Engineer: The surface our binder covers is a patch of strands and adjoining loops on the PRC barrel domain of ribosome maturation factor RimM, from Prochlorococcus marinus. It mixes hydrophobic and charged side chains. The binder is an antibody Fv, with a heavy chain (HC) and a light chain (LC).

Target: EGEFHLLDLVGLEARLQAEGPAIGHVIDLTTAGNDLLEIELLTGRRVLVPFVEAIVPEVQLNQGWLRLTPPPGL

Starting design: VH: QVQLVQSGAEVKKPGASVKVSCKASGYSFIDSAFHWVRQAPGQGLEWMGKINIEKNRIKYAPRLQDRVTMTRDTSTSTVYMELSSLRSEDTAVYYCARQEWDEPDKEYWGQGTTVTVSS VL: DVVMTQSPLSLPVTLGQPASISCKSSQSLQEYFGVTGLNWFQQRPGQSPRRLIYEVSKRDSGVPDRFSGSGSGTDFTLKISRVEAEDVGVYYCMQLYQLPGTFGQGTRLEIK

Computed backbone of the complex, before any changes:
């Protein structure tokens, strides 16, 4: 059941706040082993983001975005 | 060597449309993203939007989104920007800029295309 | 929109002396995964813009090391350690941290 939703994540806007503007978008994901989102930031830099609640606390498929909370301290 | 060559200058009447081309040479076109930036006479720079070639994913500046269309043609390695319902304040030099995702330290700019909107 | 405010707007500099340009954003440009979307551009008279610095402090390929960028949050700086005649032009900061991308109003650097 949860597996079919992962492919729906490609193309979503990435936001820091639900009411905020996009900072990037999901361009791909990897489901082998750990679930990782490949996100392209507006600058063109591509980053791998673990798809876990602590980092991606909110996904709004019907509105076309997800919300990120970056890990503390890096 | 990467080079961006833009189409020539245009003179348009208010209400018309203009389509500016930006032809890329060199490396793989498909791995690129292109930005469009314009500069009104004597003014600073204004970001208009971005197109990712491989995914054909486009983001427009919200102020322009109802009038701007960006497209690409991978067979000719060319990106296009079309601006409709032209106004005198759209008079500007229009630039394309190219960035490849895996070479963040390189960004290439076209020579600019002057668009003049006058009655 | 994030407003980018540059100072000074006009910067006359003696050849061989340092120059410093400030850029302040109306919102904090937060760093994510080591990326802050703050760039610096140079536009020489009659030419297209050229990116000098990306991600606050990283020089583009081929940019001389006399150019350096620094800053965080809302405050960013471009420095030229020793101004040369070829450095004449207008310098812009730009954020591409969030939509829409926005530029500062520009700083005109001239040799006095």
């Amino acid at each position: 059941e949860g597996e079919f939703h992962l492919l729906d994540l490609v193309g979503l806007e990435a936001r820091l706040q639900a009411e905020g503007p996009a900072i990037g978008h999901v361009i791909d994901l990897t489901t082998a082993g750990n679930d990782l989102l490949e996100i392209e930031l507006l600058t063109g830099r591509r980053v791998l983001v673990p798809f876990v609640e602590a980092i991606v606390p909110e996904v709004q498929l019907n509105q076309g975005w997800l919300r990120l909370t970056p890990p503390p301290g890096l | 060597q990467v080079q961006l060559v833009q189409s020539g200058a245009e003179v348009k009447k208010p209400g018309a449309s203009v389509k500016v081309s930006c032809k890329a040479s060199g490396y793989s076109f498909i791995d690129s993203a292109f930005h469009w930036v314009r500069q009104a006479p004597g003014q600073g720079l204004e970001w208009m939007g971005k197109i990712n070639i491989e995914k054909n994913r486009i983001k427009y500046a919200p102020r322009l989104q109802d009038r701007v269309t960006m497209t690409r043609d991978t067979s000719t390695s060319t990106v296009y920007m079309e601006l409709s319902s032209l106004r005198s304040e759209d008079t500007a030099v229009y630039y394309c800029a190219r960035q490849e995702w895996d070479e963040p330290d390189k960004e290439y700019w076209g020579q600019g295309t002057t668009v003049t909107v006058s009655s | 929109d994030v407003v980018m405010t540059q100072s000074p707007l006009s910067l006359p500099v003696t050849l061989g002396q340092p120059a410093s340009i400030s850029c302040k954003s109306s919102q904090s440009l937060q760093e994510y995964f080591g990326v802050t979307g703050l760039n610096w551009f140079q536009q020489r008279p009659g030419q297209s813009p050229r990116r000098l610095i990306y991600e606050v402090s990283k020089r583009d390929s081929g940019v001389p090391d006399r150019f350096s960028g620094s800053g965080s949050g809302t405050d960013f700086t471009l420095k030229i350690s020793r101004v040369e005649a070829e450095d004449v032009g207008v310098y812009y900061c730009m954020q591409l941290y969030q939509l829409p991308g926005t530029f500062g109003q520009g700083t005109r650097l001239e040799i006095k």

How do they meet?

Analyst: HC faces the target's E13, H25, E40 and R46, while LC covers R45 and hydrophobic residues including I23, L41, V47 and V49. Binder residues always carry HC or LC here, and unprefixed ones are the target's. Numbering is sequential along each chain, without an antibody scheme. However plausible, these structures and binding effects are only predictions, not measurements.

Engineer: Each step is compared with the parent sequence, meaning the best design so far. What does HC K50R, in CDR-H2, do?

Analyst: It is predicted to leave binding about the same. The lysine forms a salt bridge with E40 and a hydrogen bond to the L42 backbone. Arginine loses that hydrogen bond but keeps the charge pair, which may matter more. Lysine stays.

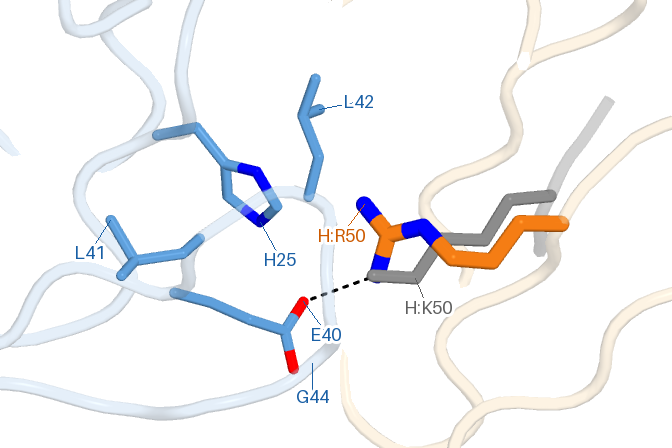
HC K50R near H25, E40 and L42, with the old side chain gray, the new one orange and target residues blue. Each close-up shows one of several predicted models, with close polar atoms joined by dashes; a bond that most other predictions lack is treated as absent in the text.

Engineer: And LC E55R, in CDR-L2?

Analyst: The modelled interaction gets weaker, so glutamate is retained. It forms a salt bridge with R45, whereas the arginine variant cannot be placed reliably on the target. The likely cause is that a positive charge now stands where a negative one complements R45.

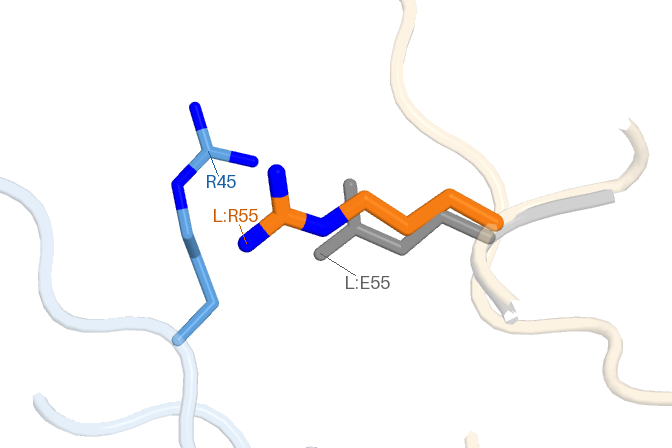
LC E55R beside R45, with the variant laid onto the parent's pose.

Engineer: What about HC R57I, in CDR-H2?

Analyst: That is predicted to improve binding. Arginine lies against H25 and hydrogen bonds to it. Isoleucine gives up the bond but touches G11 and I27 as well as H25, suggesting that a branched hydrophobic side chain suits this strand surface. Elsewhere, HC K55 gains contact with I27, and LC L99 gains a backbone hydrogen bond with A22. The substitution enters the parent sequence.

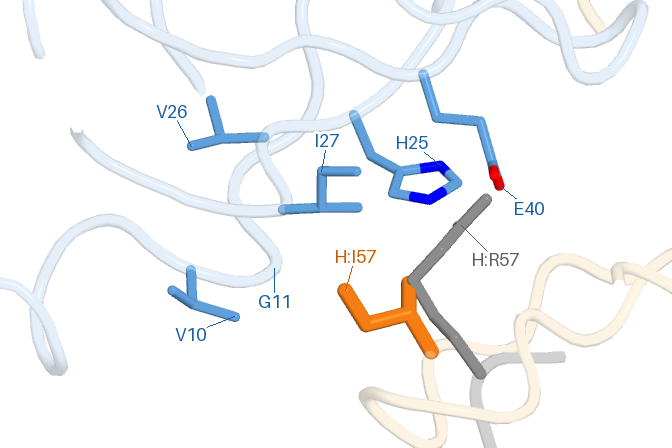
HC R57I with G11, H25 and I27.

Engineer: How does HC A33T, in CDR-H1, fare?

Analyst: Predicted binding hardly moves. Alanine only grazes E40, and threonine's hydroxyl adds a hydrogen bond to it. That bond may simply repay the cost of taking polar groups out of water. The parent sequence keeps alanine.

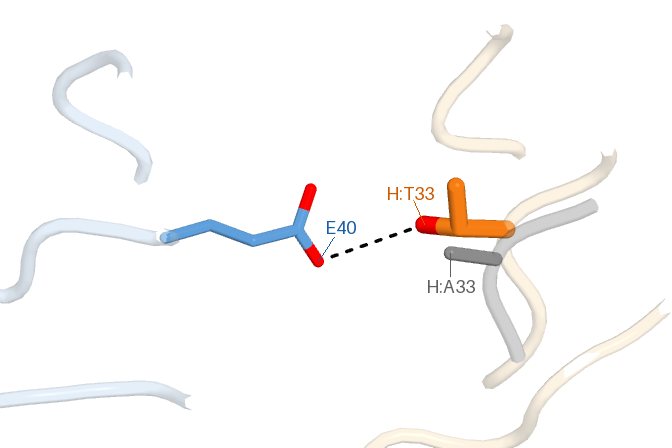
HC A33T next to E40.

Engineer: What happens with LC Y32I, in CDR-L1?

Analyst: It is predicted to boost binding greatly, and it is carried forward. In the parent, tyrosine rests against L16 and P70, while isoleucine settles against I23. LC F33 also trades contact with L68 for P71, and LC L99 comes to rest on A22. A smaller, wholly nonpolar side chain plausibly fits this hydrophobic patch better and lets its neighbours adjust.

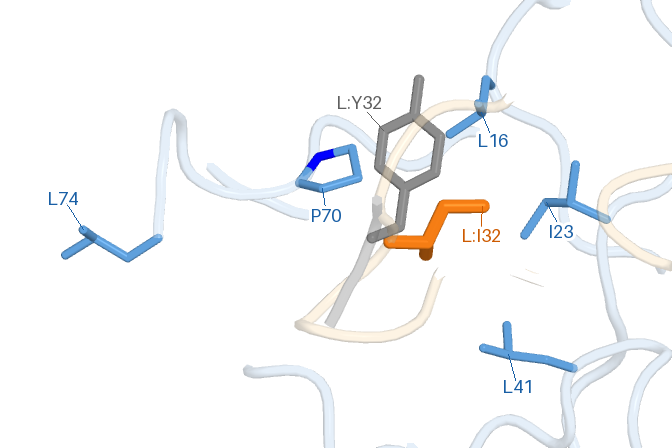
LC Y32I among L16, I23 and P70.

Engineer: And LC Q98R, in CDR-L3?

Analyst: This substitution is predicted to diminish binding, so glutamine remains. Both side chains lie against the loop residue P21, and the contacts don't explain the difference.

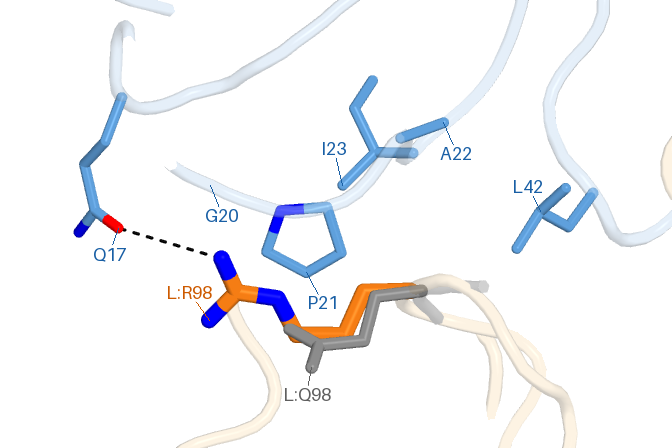
LC Q98R near P21 and A22.

Engineer: What does HC W101R do in CDR-H3?

Analyst: The modelled interaction is about as strong as before. Tryptophan lies against R46, and arginine keeps that contact despite bringing like charges together. Arginines can stack their flat ends, which might explain the tolerance. Tryptophan stays.

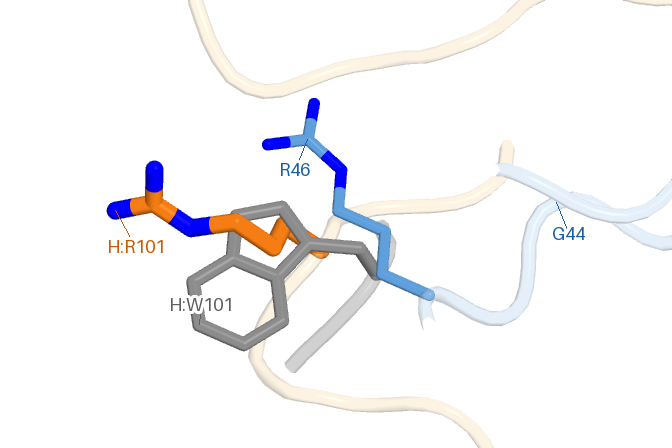
HC W101R with G44 and R46.

Engineer: How does HC K50R behave in the current parent sequence?

Analyst: Again, predicted binding is essentially unchanged. Both residues pair with E40 and touch L42, and this time arginine adds a hydrogen bond to the L42 backbone. Meanwhile, HC N52 loses its packing against E40 and HC E54 its salt bridge with R46. The preserved positive charge seems to be what counts, and lysine is kept.

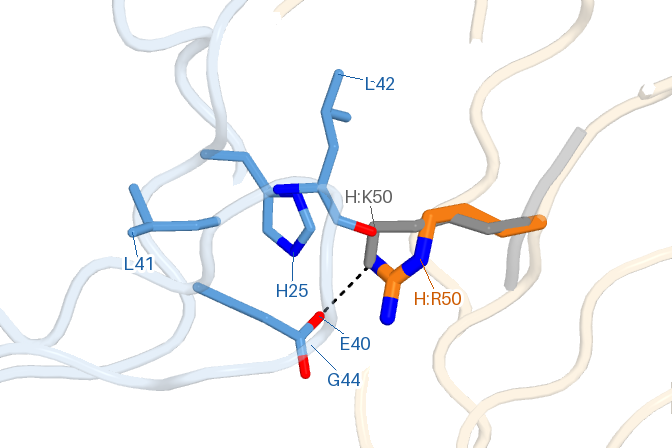
HC K50R in the updated parent, near E40 and L42.

Engineer: What about LC L99Y, in CDR-L3?

Analyst: It is predicted to destabilize the complex severely and is set aside. Leucine sits against A22, with a hydrogen bond joining their backbones. The tyrosine variant has no dependable modelled position, so its contacts are unknown. Perhaps the ring is too bulky where the backbones come so close.

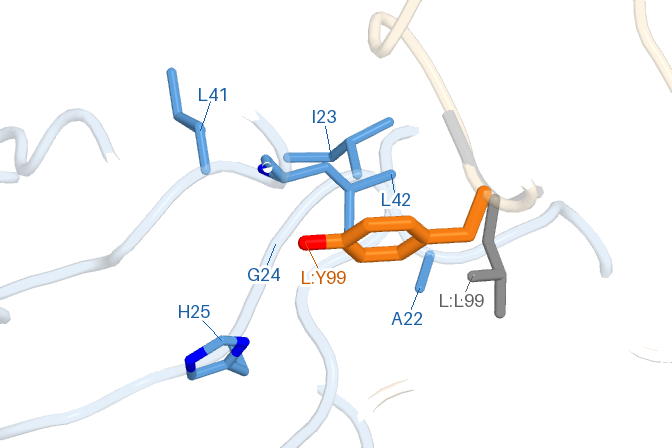
LC L99Y laid onto the parent's pose, near A22, I23 and L42.

Engineer: And LC L96Y, in the same loop?

Analyst: The modelled interaction gets much weaker. Tyrosine touches L42 and T43 just as leucine does, and HC H35 even gains contact with T43 and a hydrogen bond to its backbone. Those contacts don't account for the loss, though the larger ring may strain the fit. Leucine is retained.

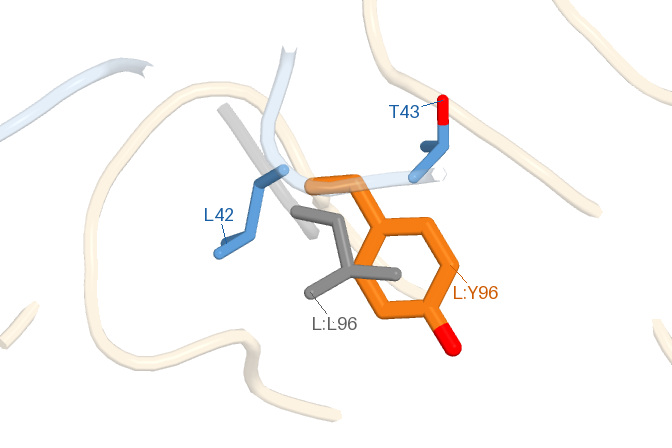
LC L96Y against L42 and T43.

Engineer: What comes of LC E31D, in CDR-L1?

Analyst: It is predicted to impair binding, so glutamate stays. Glutamate just brushes L74, and the shorter aspartate brushes L41. Elsewhere, LC I32 gains L16 and L68, and HC K50 swaps packing against L42 for a hydrogen bond to its backbone. HC N52 loses its packing against E40, and HC E54 its bridge to R46. Shortening this side chain may shift the wider interface, but no single contact is clearly responsible.

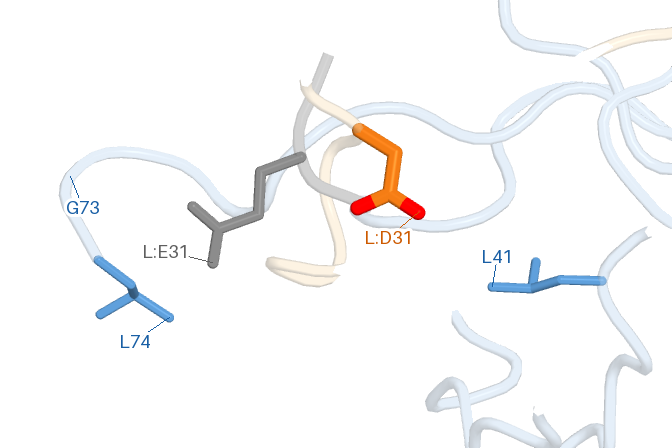
LC E31D with L41, G73 and L74.

Engineer: How about LC L96W, back in CDR-L3?

Analyst: Predicted binding falls sharply, and the substitution is dropped. Tryptophan still meets L42 and T43, and LC I32 gains L41. However, packing is lost between HC K50 and L42 and between HC N52 and E40, along with the HC E54 bridge to R46. The bulky ring may disturb how the heavy chain sits.

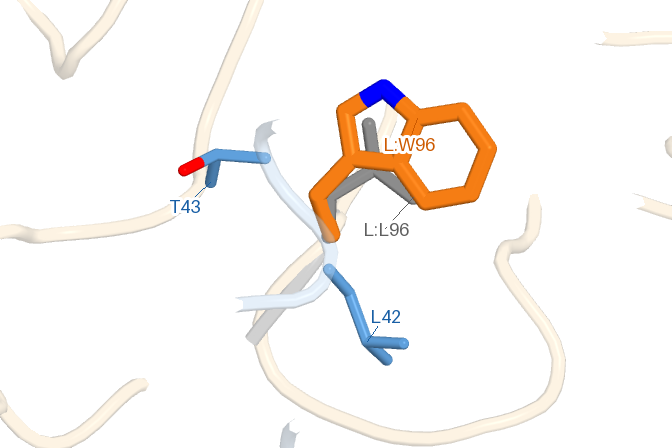
LC L96W beside L42 and T43.

Engineer: What does LC L99A do in that loop?

Analyst: It is predicted to stabilize the complex, and it joins the parent sequence. Alanine gives up leucine's packing against A22 but keeps the backbone hydrogen bond. HC K59 now reaches A22, although HC E54 loses its salt bridge with R46. Taken with the tyrosine result, this suggests that the backbone does the work here and a small side chain leaves it room.

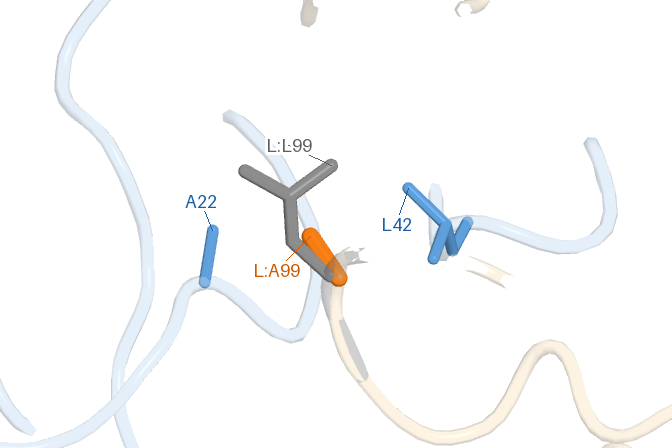
LC L99A near A22 and L42.

Engineer: And LC L96F, on that new parent sequence?

Analyst: The modelled interaction gets weaker, so leucine stays. Phenylalanine keeps the contacts with L42 and T43, which leaves the decline unexplained by contacts alone. Since tyrosine and tryptophan also lose ground, the site probably prefers leucine's size and branched shape to a flat ring.

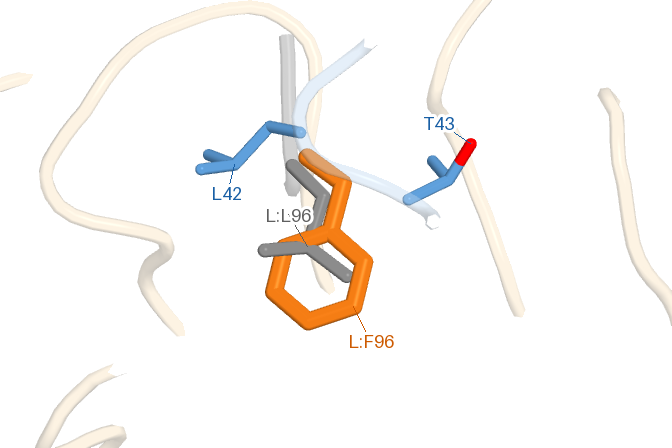
LC L96F with L42 and T43.

Engineer: What about HC E54R, in CDR-H2?

Analyst: No appreciable change in binding is predicted. In this parent, glutamate sits near the similarly charged D28. Arginine removes that repulsion but finds no lasting partner, while the HC D31 backbone gains a hydrogen bond to R46. Tolerance of a charge reversal suggests a peripheral position. Glutamate is kept.

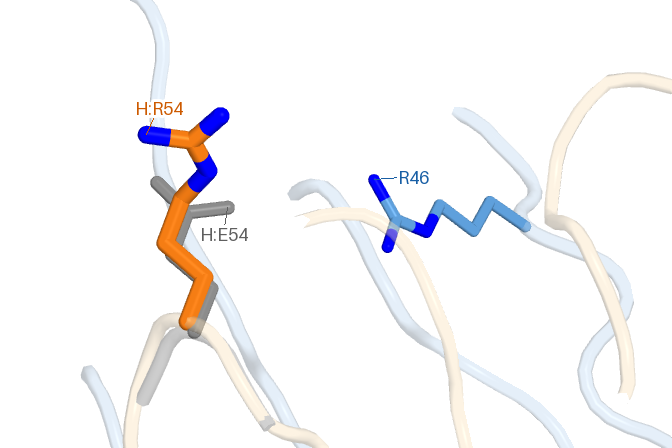
HC E54R shown with R46.

Engineer: How does HC Q99N, in CDR-H3, turn out?

Analyst: Computed binding holds about level. Glutamine only skims T43 and G44 in this parent, and the shorter asparagine skims T43 alone, so neither seems to contribute much. HC K55 gains a hydrogen bond to the I27 backbone without evident benefit. Glutamine remains.

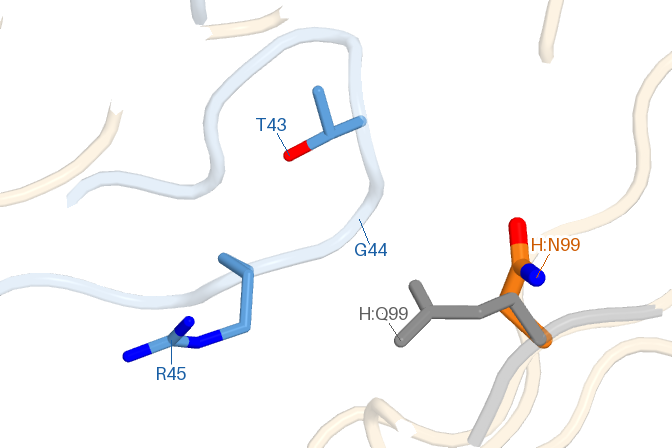
HC Q99N near T43, G44 and R45.

Engineer: And LC F33Y, in CDR-L1?

Analyst: That is predicted to impair binding severely, so phenylalanine stays. Its ring nestles among V47, V49, I55, P70 and P71, whereas the tyrosine variant has no trustworthy placement. The added hydroxyl probably finds neither room nor a hydrogen bond partner in this nonpolar pocket.

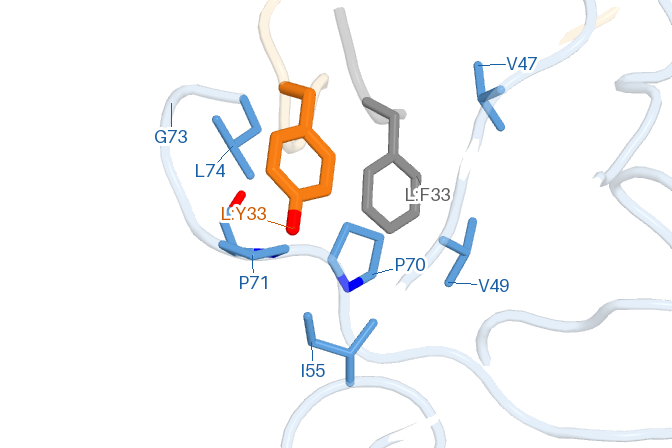
LC F33Y laid onto the parent's pose, among V47, V49, I55, P70 and P71.

Engineer: Which design ranks highest overall?

Analyst: The one combining HC R57I, LC Y32I and LC L99A. It is predicted to bind far better than the start, and its interface is modelled with confidence.

Final design: VH: QVQLVQSGAEVKKPGASVKVSCKASGYSFIDSAFHWVRQAPGQGLEWMGKINIEKNIIKYAPRLQDRVTMTRDTSTSTVYMELSSLRSEDTAVYYCARQEWDEPDKEYWGQGTTVTVSS VL: DVVMTQSPLSLPVTLGQPASISCKSSQSLQEIFGVTGLNWFQQRPGQSPRRLIYEVSKRDSGVPDRFSGSGSGTDFTLKISRVEAEDVGVYYCMQLYQAPGTFGQGTRLEIK

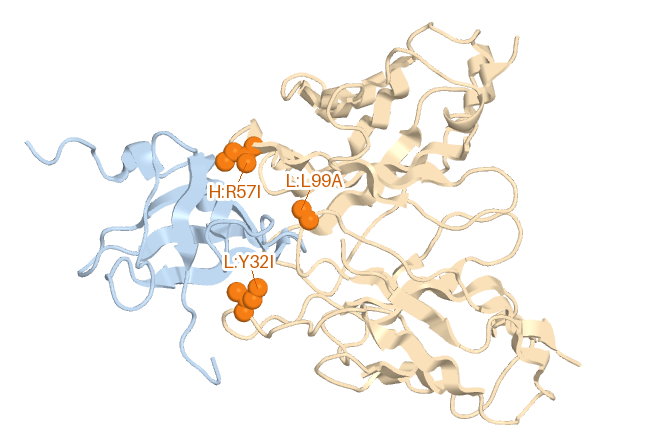
The whole final complex, with the target pale blue, the binder pale orange and the side chains that differ from the start as orange spheres.

Engineer: So what does this target want from a binder?

Analyst: The predictions favor nonpolar side chains sized to their sites. That means phenylalanine at LC 33 in the pocket around V47 and V49, isoleucine at LC 32 against I23, leucine at LC 96 against L42 and T43, and isoleucine at HC 57 across G11, H25 and I27. At LC 99, they favor a small residue whose backbone bonds to A22.

Around these, they favor complementary charges: an acid at LC 55 for R45, and lysine or arginine at HC 50 for E40. HC K59 pairs with E13 and HC K55 with D28, though no step tests either. The substitutions at HC 33, 54, 99 and 101 make little difference.

The predictions argue against aromatic rings at LC 96, tyrosine at LC 32, 33 or 99, arginine at LC 55 or 98, and shortening LC E31 to aspartate. On this surface, fit appears to count for more than added bulk or an extra hydrogen bond.